The target was a bacterial 4Fe-4S ferredoxin-type domain-containing protein.

Target sequence: MSEFLKNGVLTIEDFEVPPEARRKMGRVIMIECVQKIPCNPCSEVCPQGAITIEGDITNIPRVDFDKCNGCSICIANCPGLAIFAVDESLGDEIAEVGLPYEFMPLPEKGEHVELINRAGEVVGTGKVKRIMKPKSFDKTAVVYLEVPKKLSLDVRFFKRKN

Starting minibinder sequence: PSRRRAMLEQYLQPLRAASNPVVQRYFASRKSIRIFEQLLAETTDPEERRLIEQILALMREMYRQLQRAA

Backbone model:
Amino acid sequence: MSEFLKNGVLTIEDFEVPPEARRKMGRVIMIECVQKIPCNPCSEVCPQGAITIEGDITNIPRVDFDKCNGCSICIANCPGLAIFAVDESLGDEIAEVGLPYEFMPLPEKGEHVELINRAGEVVGTGKVKRIMKPKSFDKTAVVYLEVPKKLSLDVRFFKRKN
Amino acid sequence: PSRRRAMLEQYLQPLRAASNPVVQRYFASRKSIRIFEQLLAETTDPEERRLIEQILALMREMYRQLQRAA
């Protein structure tokens, strides 16, 4: 996290990345939590027990990528919106990225969007594949995008053209 | 200073450094704003209240910026 304090940008090197072999099998989540505060919704809600907080409750969560089934419940429950999904099992050209989205109206399946990386830069165009809608006010929608496969670990936000 | 006060001060510093929508989202979500609003309603210590109010003011401004960026 010292990289964030130095330059205001998060880099992938600060986080546990799901192994390529796991991403090629299907959807898996990745946590990019930057807050060292008492917080545990991700570990509490995971039905597979894949997310744990070791030692002090202020520590960054750990993910057992082999236990994770990609259900994305943790994404919907993270108050910091810091959990994302990736699926690189869809061939050579396209990956799926799951992002939390809390604004209204929700995007629609088939909508084209600008893809934004961790530095806030537009890096390409993607397409809304599907949406997991929130079940309550304290939960967040998850928008799944089709993105160029080379951007599967870099897309962290999107901008609507509407 | 209480453990909560220290946590609030620790939270405030990176919040001021957040400069792009990806980083701002980590701090200024609808859920996180509601959590801090509830915390303010339950807090009586004047220094903790002042810190929570500063945090909320920044979070609300960031949320407005995120809405425009999305």

All structures and outcomes below came from computational predictions of the binding interface, not from measurements.

## Round 1: V22 and I35

Following V22->M and I35->L, the binder was predicted to bind more weakly than its parent, the best design so far. V22 had rested against target R118, R156 and F157, and I35 against target P79. The variant could not be placed reliably, so no new contacts explained the decline. Both mutations replaced a beta-branched side chain, which may have altered the fit. The starting design was kept.

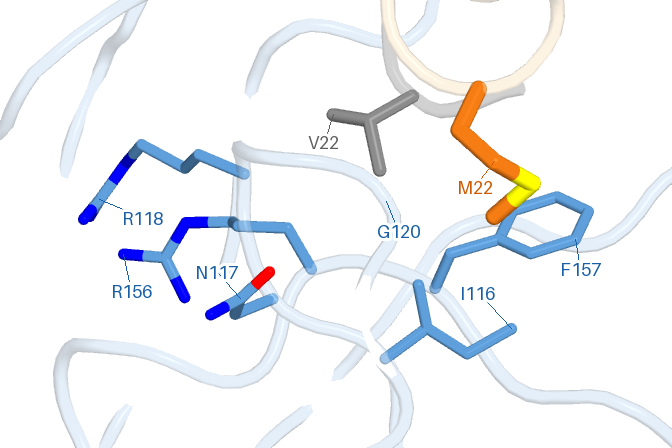
V22->M laid onto the parent's pose near target R118, R156 and F157, with the old side chain gray, the new one orange and target residues blue. These views use one predicted model apiece and draw its polar contacts as dashes; some don't hold up in repeat predictions, and the text doesn't count them.

## Round 2: R25 and R34

With R25->F and R34->Q, predicted affinity was lowered. R25 had lain against target L81, F84 and F157 while hydrogen bonding to the backbone of target R156, and R34 had contacted target F137. The variant's position was uncertain, but phenylalanine can imitate only the nonpolar part of arginine, so a missing hydrogen bond was one plausible cost. Neither mutation was retained.

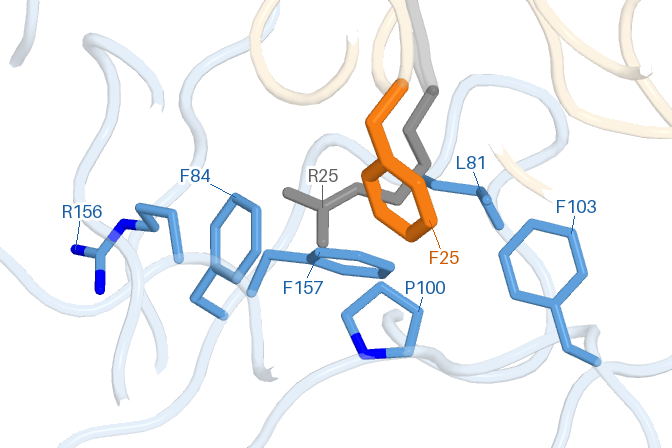
R25->F beside target L81, F84, R156 and F157.

## Round 3: Q13, S32 and A69

The Q13->R, S32->H and A69->I variant was expected to bind more tightly than the parent. H32 settled against target P79 and I69 against target F157, surfaces their smaller predecessors had only grazed. The I69 backbone also hydrogen bonded to that of target R160. R13 merely brushed target L5, and V22 lost contact with target F157. Better filling of gaps probably helped, though no mutation was tested alone. All three were carried forward.

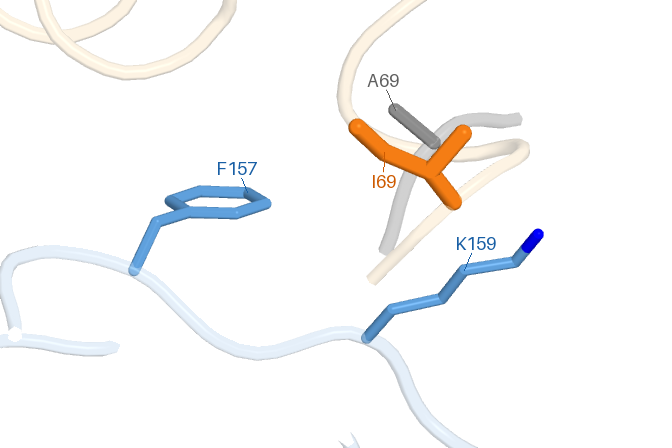
A69->I beside target F157 and K159.

## Round 4: A17 and R34

A17->Y and R34->G were predicted to leave affinity about the same. Neither position made a lasting contact with the target in the parent or the variant, which probably explained why such large changes in size mattered so little. The parent stayed.

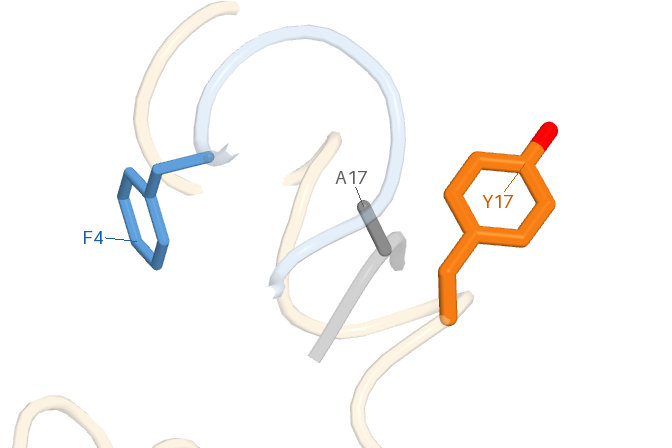
A17->Y near target F4.

## Round 5: Y11 and Y26

For Y11->Q and Y26->Q, the prediction was better binding. Y26 had sat against target L10, V34, A82 and F84 and hydrogen bonded to target E32. Q26 instead bonded to the backbone of target E32 and V34, fitting among target C33, Q35, G80 and A82. A glutamine amide both donates and accepts hydrogen bonds, which suits exposed main chain.

Meanwhile, Q11 turned a marginal contact with target Q35 into a hydrogen bond, and binder F27 gained contact with target V34. Either mutation could have driven the gain, and both were kept.

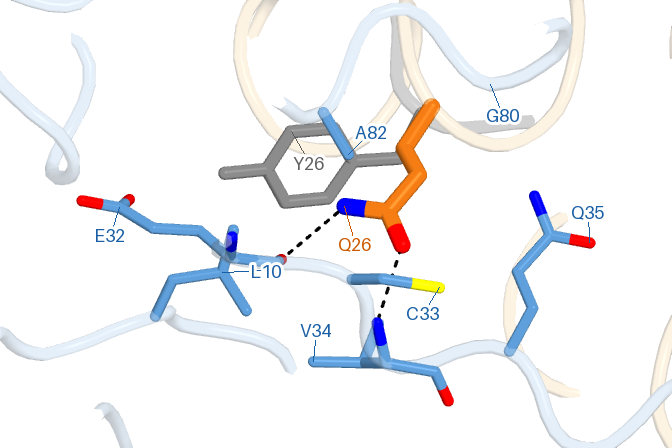
Y26->Q among target E32, C33, V34, Q35 and A82.

## Round 6: V22, Q26 and A70

Owing to V22->D, Q26->K and A70->W, the modelled complex weakened greatly. K26 formed a salt bridge with target E32 but gave up glutamine's bonds to the backbone of target E32 and V34. D22 brought a negative charge close to that same glutamate. These costs apparently outweighed the broader contact of W70, which reached target L99, Y101 and F158 as well as F103 and F157. The variant was dropped.

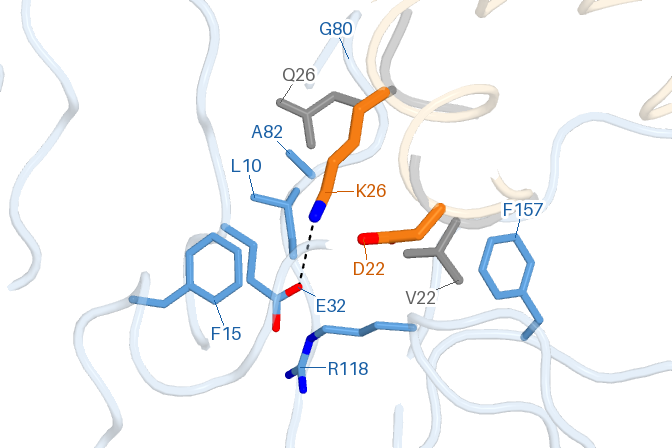
Q26->K and V22->D near target L10, E32, R118 and F157.

## Round 7: P21 and K31

Following P21->N and K31->L, predicted binding was far weaker. P21 had leaned on target F157, while K31 had hydrogen bonded to the backbone of target A76 and D138. No dependable arrangement emerged for the variant. Leucine's side chain cannot donate those bonds, and asparagine offers an aromatic ring less nonpolar surface than proline, so either might have hurt. The parent stood.

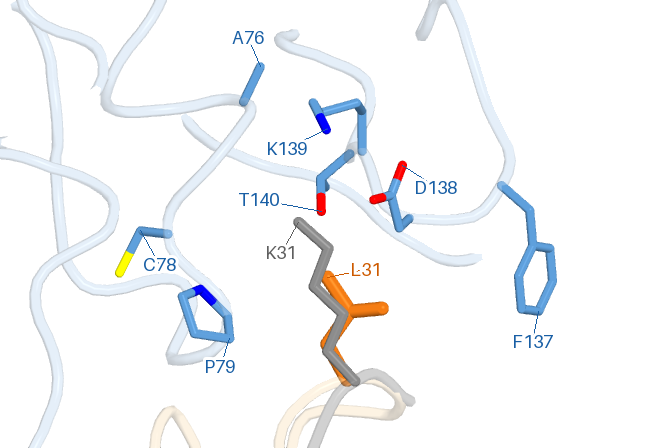
K31->L near target A76, P79, D138 and K139.

## Round 8: Q26 and Y63

With Q26->V and Y63->N, computed affinity was sharply lowered, and the binder's placement became uncertain. Valine had no amide to continue the bonds from Q26 to the backbone of target E32 and V34. Asparagine lacked the broad ring that Y63 had laid against target E102 and F103. Both were plausible losses, and neither mutation was kept.

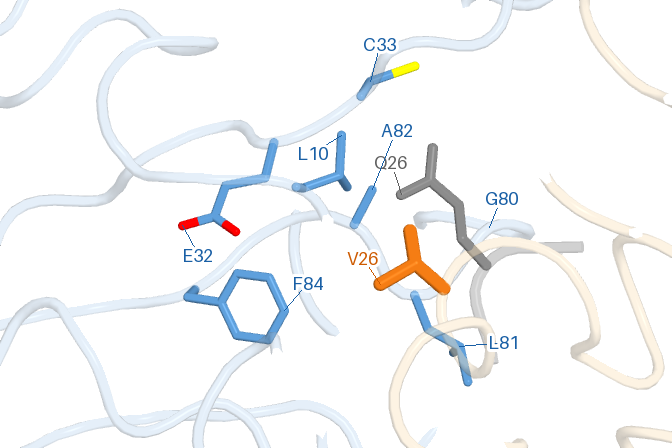
Q26->V among target E32, C33, G80 and A82.

## Round 9: P21, A28 and S29

The P21->V, A28->E and S29->H variant was expected to bind far less tightly. In the parent, P21 met target F157, A28 skimmed target E102, and the loop residue S29 hydrogen bonded to the backbone of target P79. Histidine may have crowded the loop, and glutamate may have repelled target E102, but there was no trustworthy model of the complex to check. The mutations were discarded.

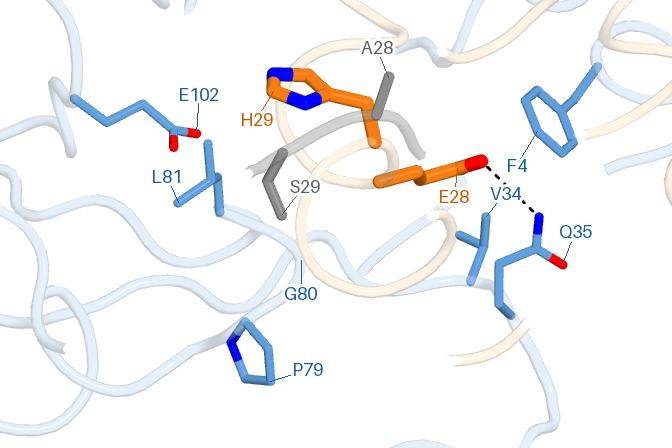
S29->H and A28->E near target P79, L81 and E102.

## Round 10: R25 and L66

R25->S and L66->A were predicted to reduce affinity severely. Serine lost arginine's contacts with target L81 and F84 and its bond to the backbone of target R156, whereas A66 still reached target F103. Despite some gains elsewhere, binder N20 lost its bond to target R118, and V23 left target F4 and L10. Together with round 2, this suggested that R25 helped seat the second helix. The parent was retained.

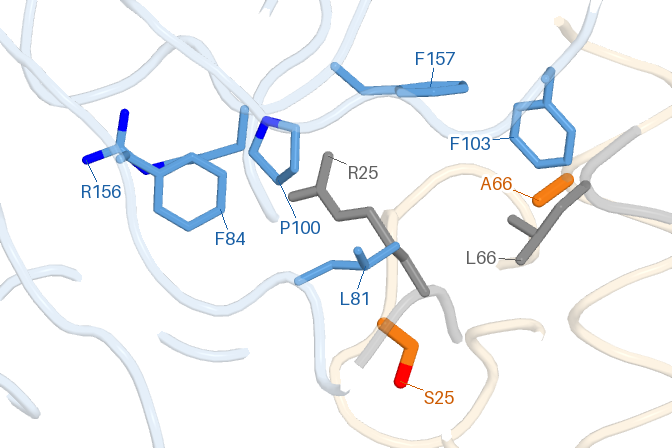
R25->S and L66->A beside target L81, F84, F103 and R156.

## Round 11: S29 and K31

For S29->R and K31->F, the prediction was much worse binding, with no reliable bound arrangement. Arginine was perhaps too large for the place where S29 met target P79 and L81. The phenylalanine ring, for its part, could not replace the bonds from K31 to the backbone of target A76 and D138. Neither went forward.

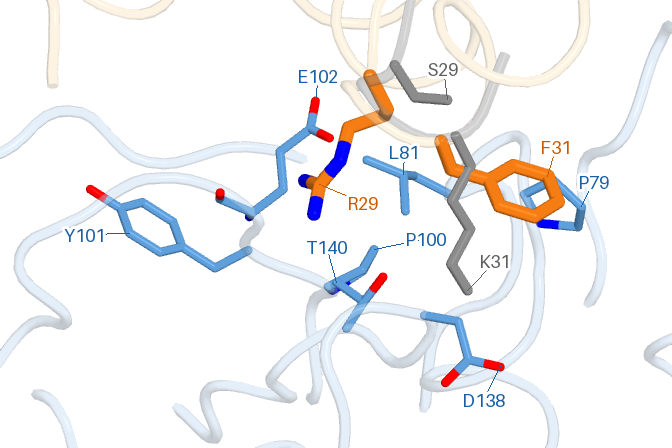
K31->F and S29->R laid onto the parent's pose near target P79, L81, E102 and D138.

## Round 12: S29 and L66

Owing to S29->K and L66->I, the predicted complex became far weaker, and its geometry was unresolved. Once again a longer residue had replaced the serine bonded to target P79, hinting at limited room. Isoleucine might also have disturbed the contact between L66 and target F103. The parent was unchanged.

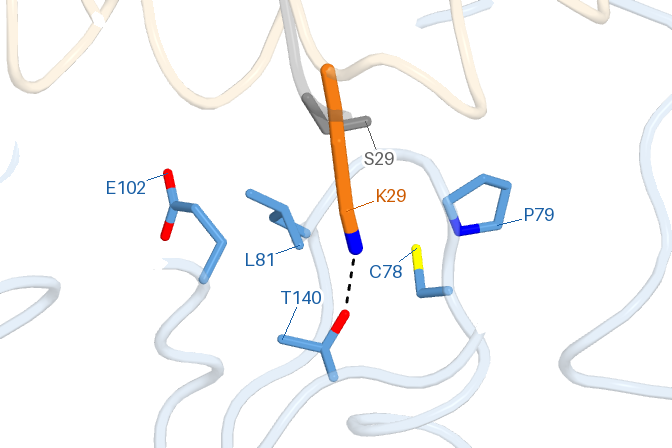
S29->K near target P79, L81 and E102.

## Round 13: V23 and Q26

Following V23->Q and Q26->Y, the binder was predicted to bind more weakly. Q23 kept contact with target F4 and bonded to the backbone of target G8, but lost target L10. Tyrosine recovered its earlier contacts at the expense of glutamine's bonds to the target backbone. This agreed with round 5 in favoring Q26, although placing a polar residue on the nonpolar patch beside position 23 could also have been responsible. Both were set aside.

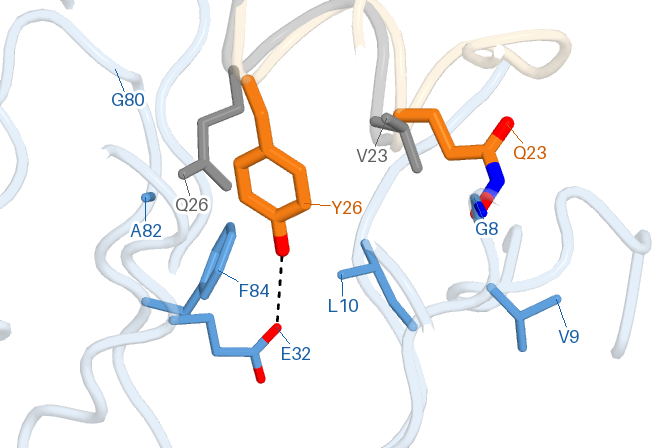
Q26->Y and V23->Q near target G8, L10, E32 and F84.

## Round 14: A28 and R30

With A28->H and R30->K, predicted affinity was greatly lowered. H28 lost only a faint contact with target E102. K30 kept its main-chain bond to that residue and added a bond to its backbone, while binder H32 gained one to target P79. The contacts did not explain so large a drop. The parent stayed.

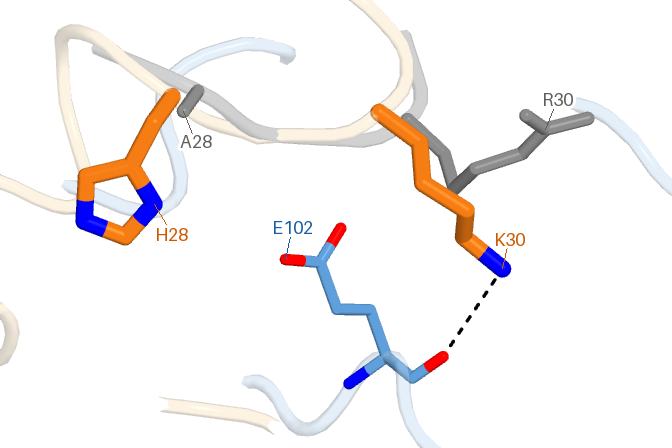
R30->K and A28->H beside target E102.

## Round 15: P14 and R30

The P14->A and R30->H variant was expected to bind more tightly. H30 kept the main-chain bond to target E102, added hydrogen bonds to target E102 and the D138 backbone, and lay against target K139. A14 sat on target F4, which proline had scarcely reached. Nearby, binder A17 met target L5 and S19 bonded to the backbone of target G8, although Y63 lost contact with target E102. Removing a proline may have let the first helix settle closer. Both mutations were adopted.

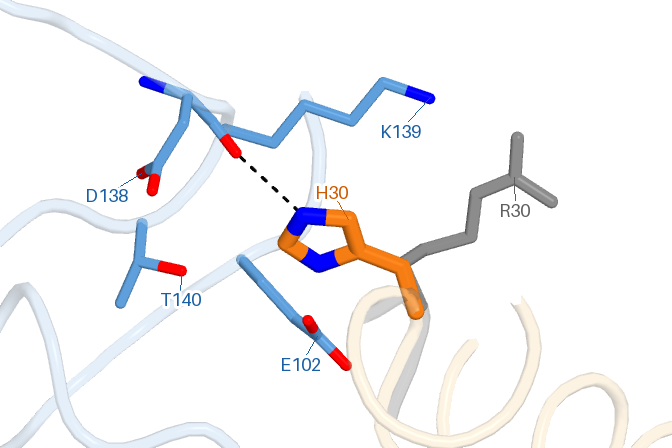
R30->H near target E102, D138 and K139.

## Round 16: Q10 and H30

Q10->R and H30->R were predicted to enhance affinity over the new parent. R10 lay against target K36, where glutamine had made only glancing contact. Restoring R30 surrendered histidine's extra interactions, and binder V22 and R25 lost contact with target F157, so the contacts explained the gain poorly. The result did suggest that H30 was dispensable and that A14 had contributed in round 15. This variant became the parent.

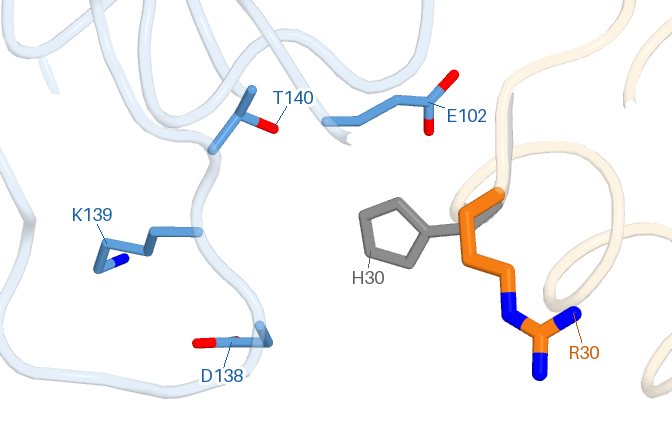
H30->R near target E102, D138 and K139.

## Round 17: A14, S29 and Y63

For A14->V, S29->D and Y63->K, the prediction was far poorer binding. V14 still met target F4. D29 touched target L81 but lost the bond to the backbone of target P79, as expected of a carboxylate with no hydrogen to donate. K63 kept neither of tyrosine's contacts with target E102 and F103, and binder N20 and P21 also lost packing. Positions 29 and 63 seemed the likelier causes, and the variant was dropped.

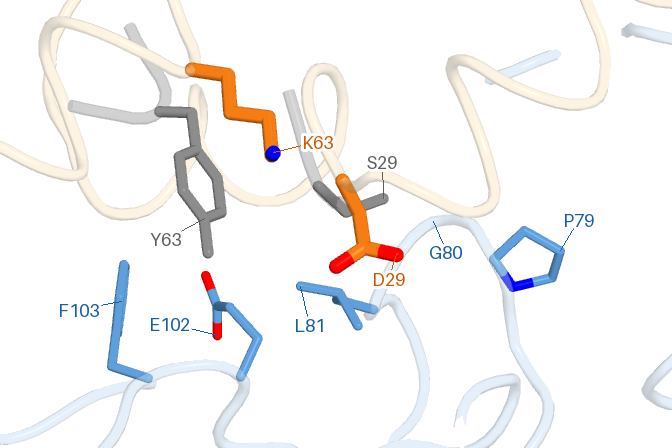
S29->D and Y63->K near target P79, L81, E102 and F103.

## Round 18: V23 and R30

Owing to V23->N and R30->Y, the modelled complex weakened sharply. Y30 preserved the main-chain bond to target E102 and reached target K139. N23, like Q23 earlier, held target F4 but lost target L10. Binder A14 also left target F4, while S19 and Q26 lost bonds to the backbone of target G8 and E32, respectively. A polar residue at position 23 may have loosened this whole region. The parent was kept.

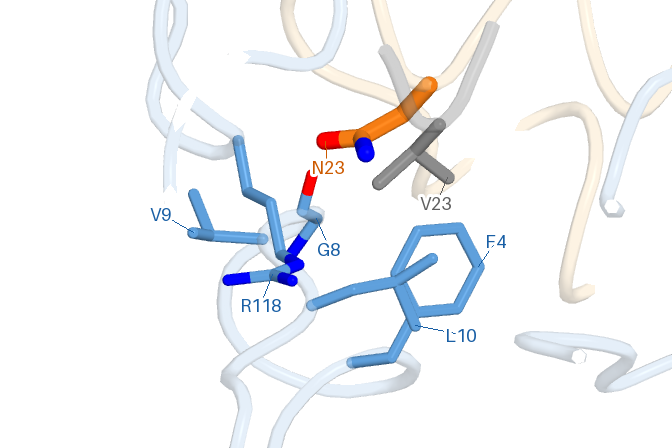
V23->N near target F4, G8 and L10.

## The resulting design

The best design came from round 16 and was predicted to bind far better than the start. It carried Q10->R, Y11->Q, Q13->R, P14->A, Y26->Q, S32->H and A69->I.

Final sequence: PSRRRAMLERQLRALRAASNPVVQRQFASRKHIRIFEQLLAETTDPEERRLIEQILALMREMYRQLQRIA

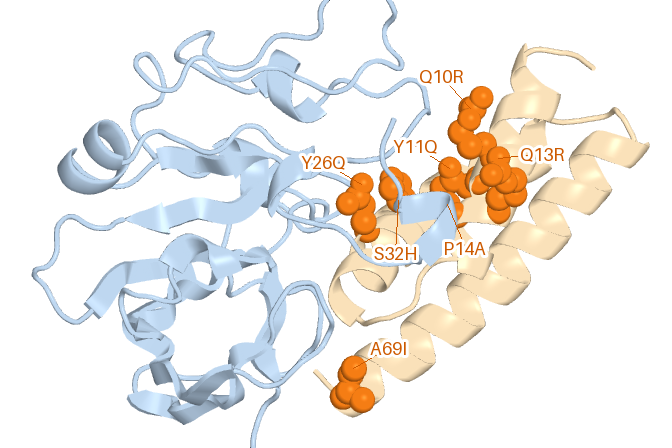
The final complex, with the target pale blue, the binder pale orange and side chains that differ from the start as orange spheres.

Because mutations always came in groups, the preferences at single positions remained inferences. The predictions favored an interface centered on binder positions 21 to 32, with side chains able to hydrogen bond to the target backbone: R25 to target R156, Q26 to target E32 and V34, a small S29 to target P79, and K31 to target D138.

Around these bonds, they favored close, largely nonpolar packing. A14, V23 and F27 covered target F4, with V23 also reaching target L10, and H32 rested on target P79. P21, Y63, L66 and I69 covered the aromatic surface of target F103 and F157. At position 30, which bonded through its own main chain, both arginine and histidine appeared in improved designs.

The predictions disfavored variants with a larger or charged residue at 29, a polar one at 23, an acid at 22 near target E32, a hydrophobic one at 31, or a replacement for R25, Q26 or Y63. Even a new salt bridge and broader aromatic contact did not rescue a variant that had given up the bonds from Q26 to the target backbone.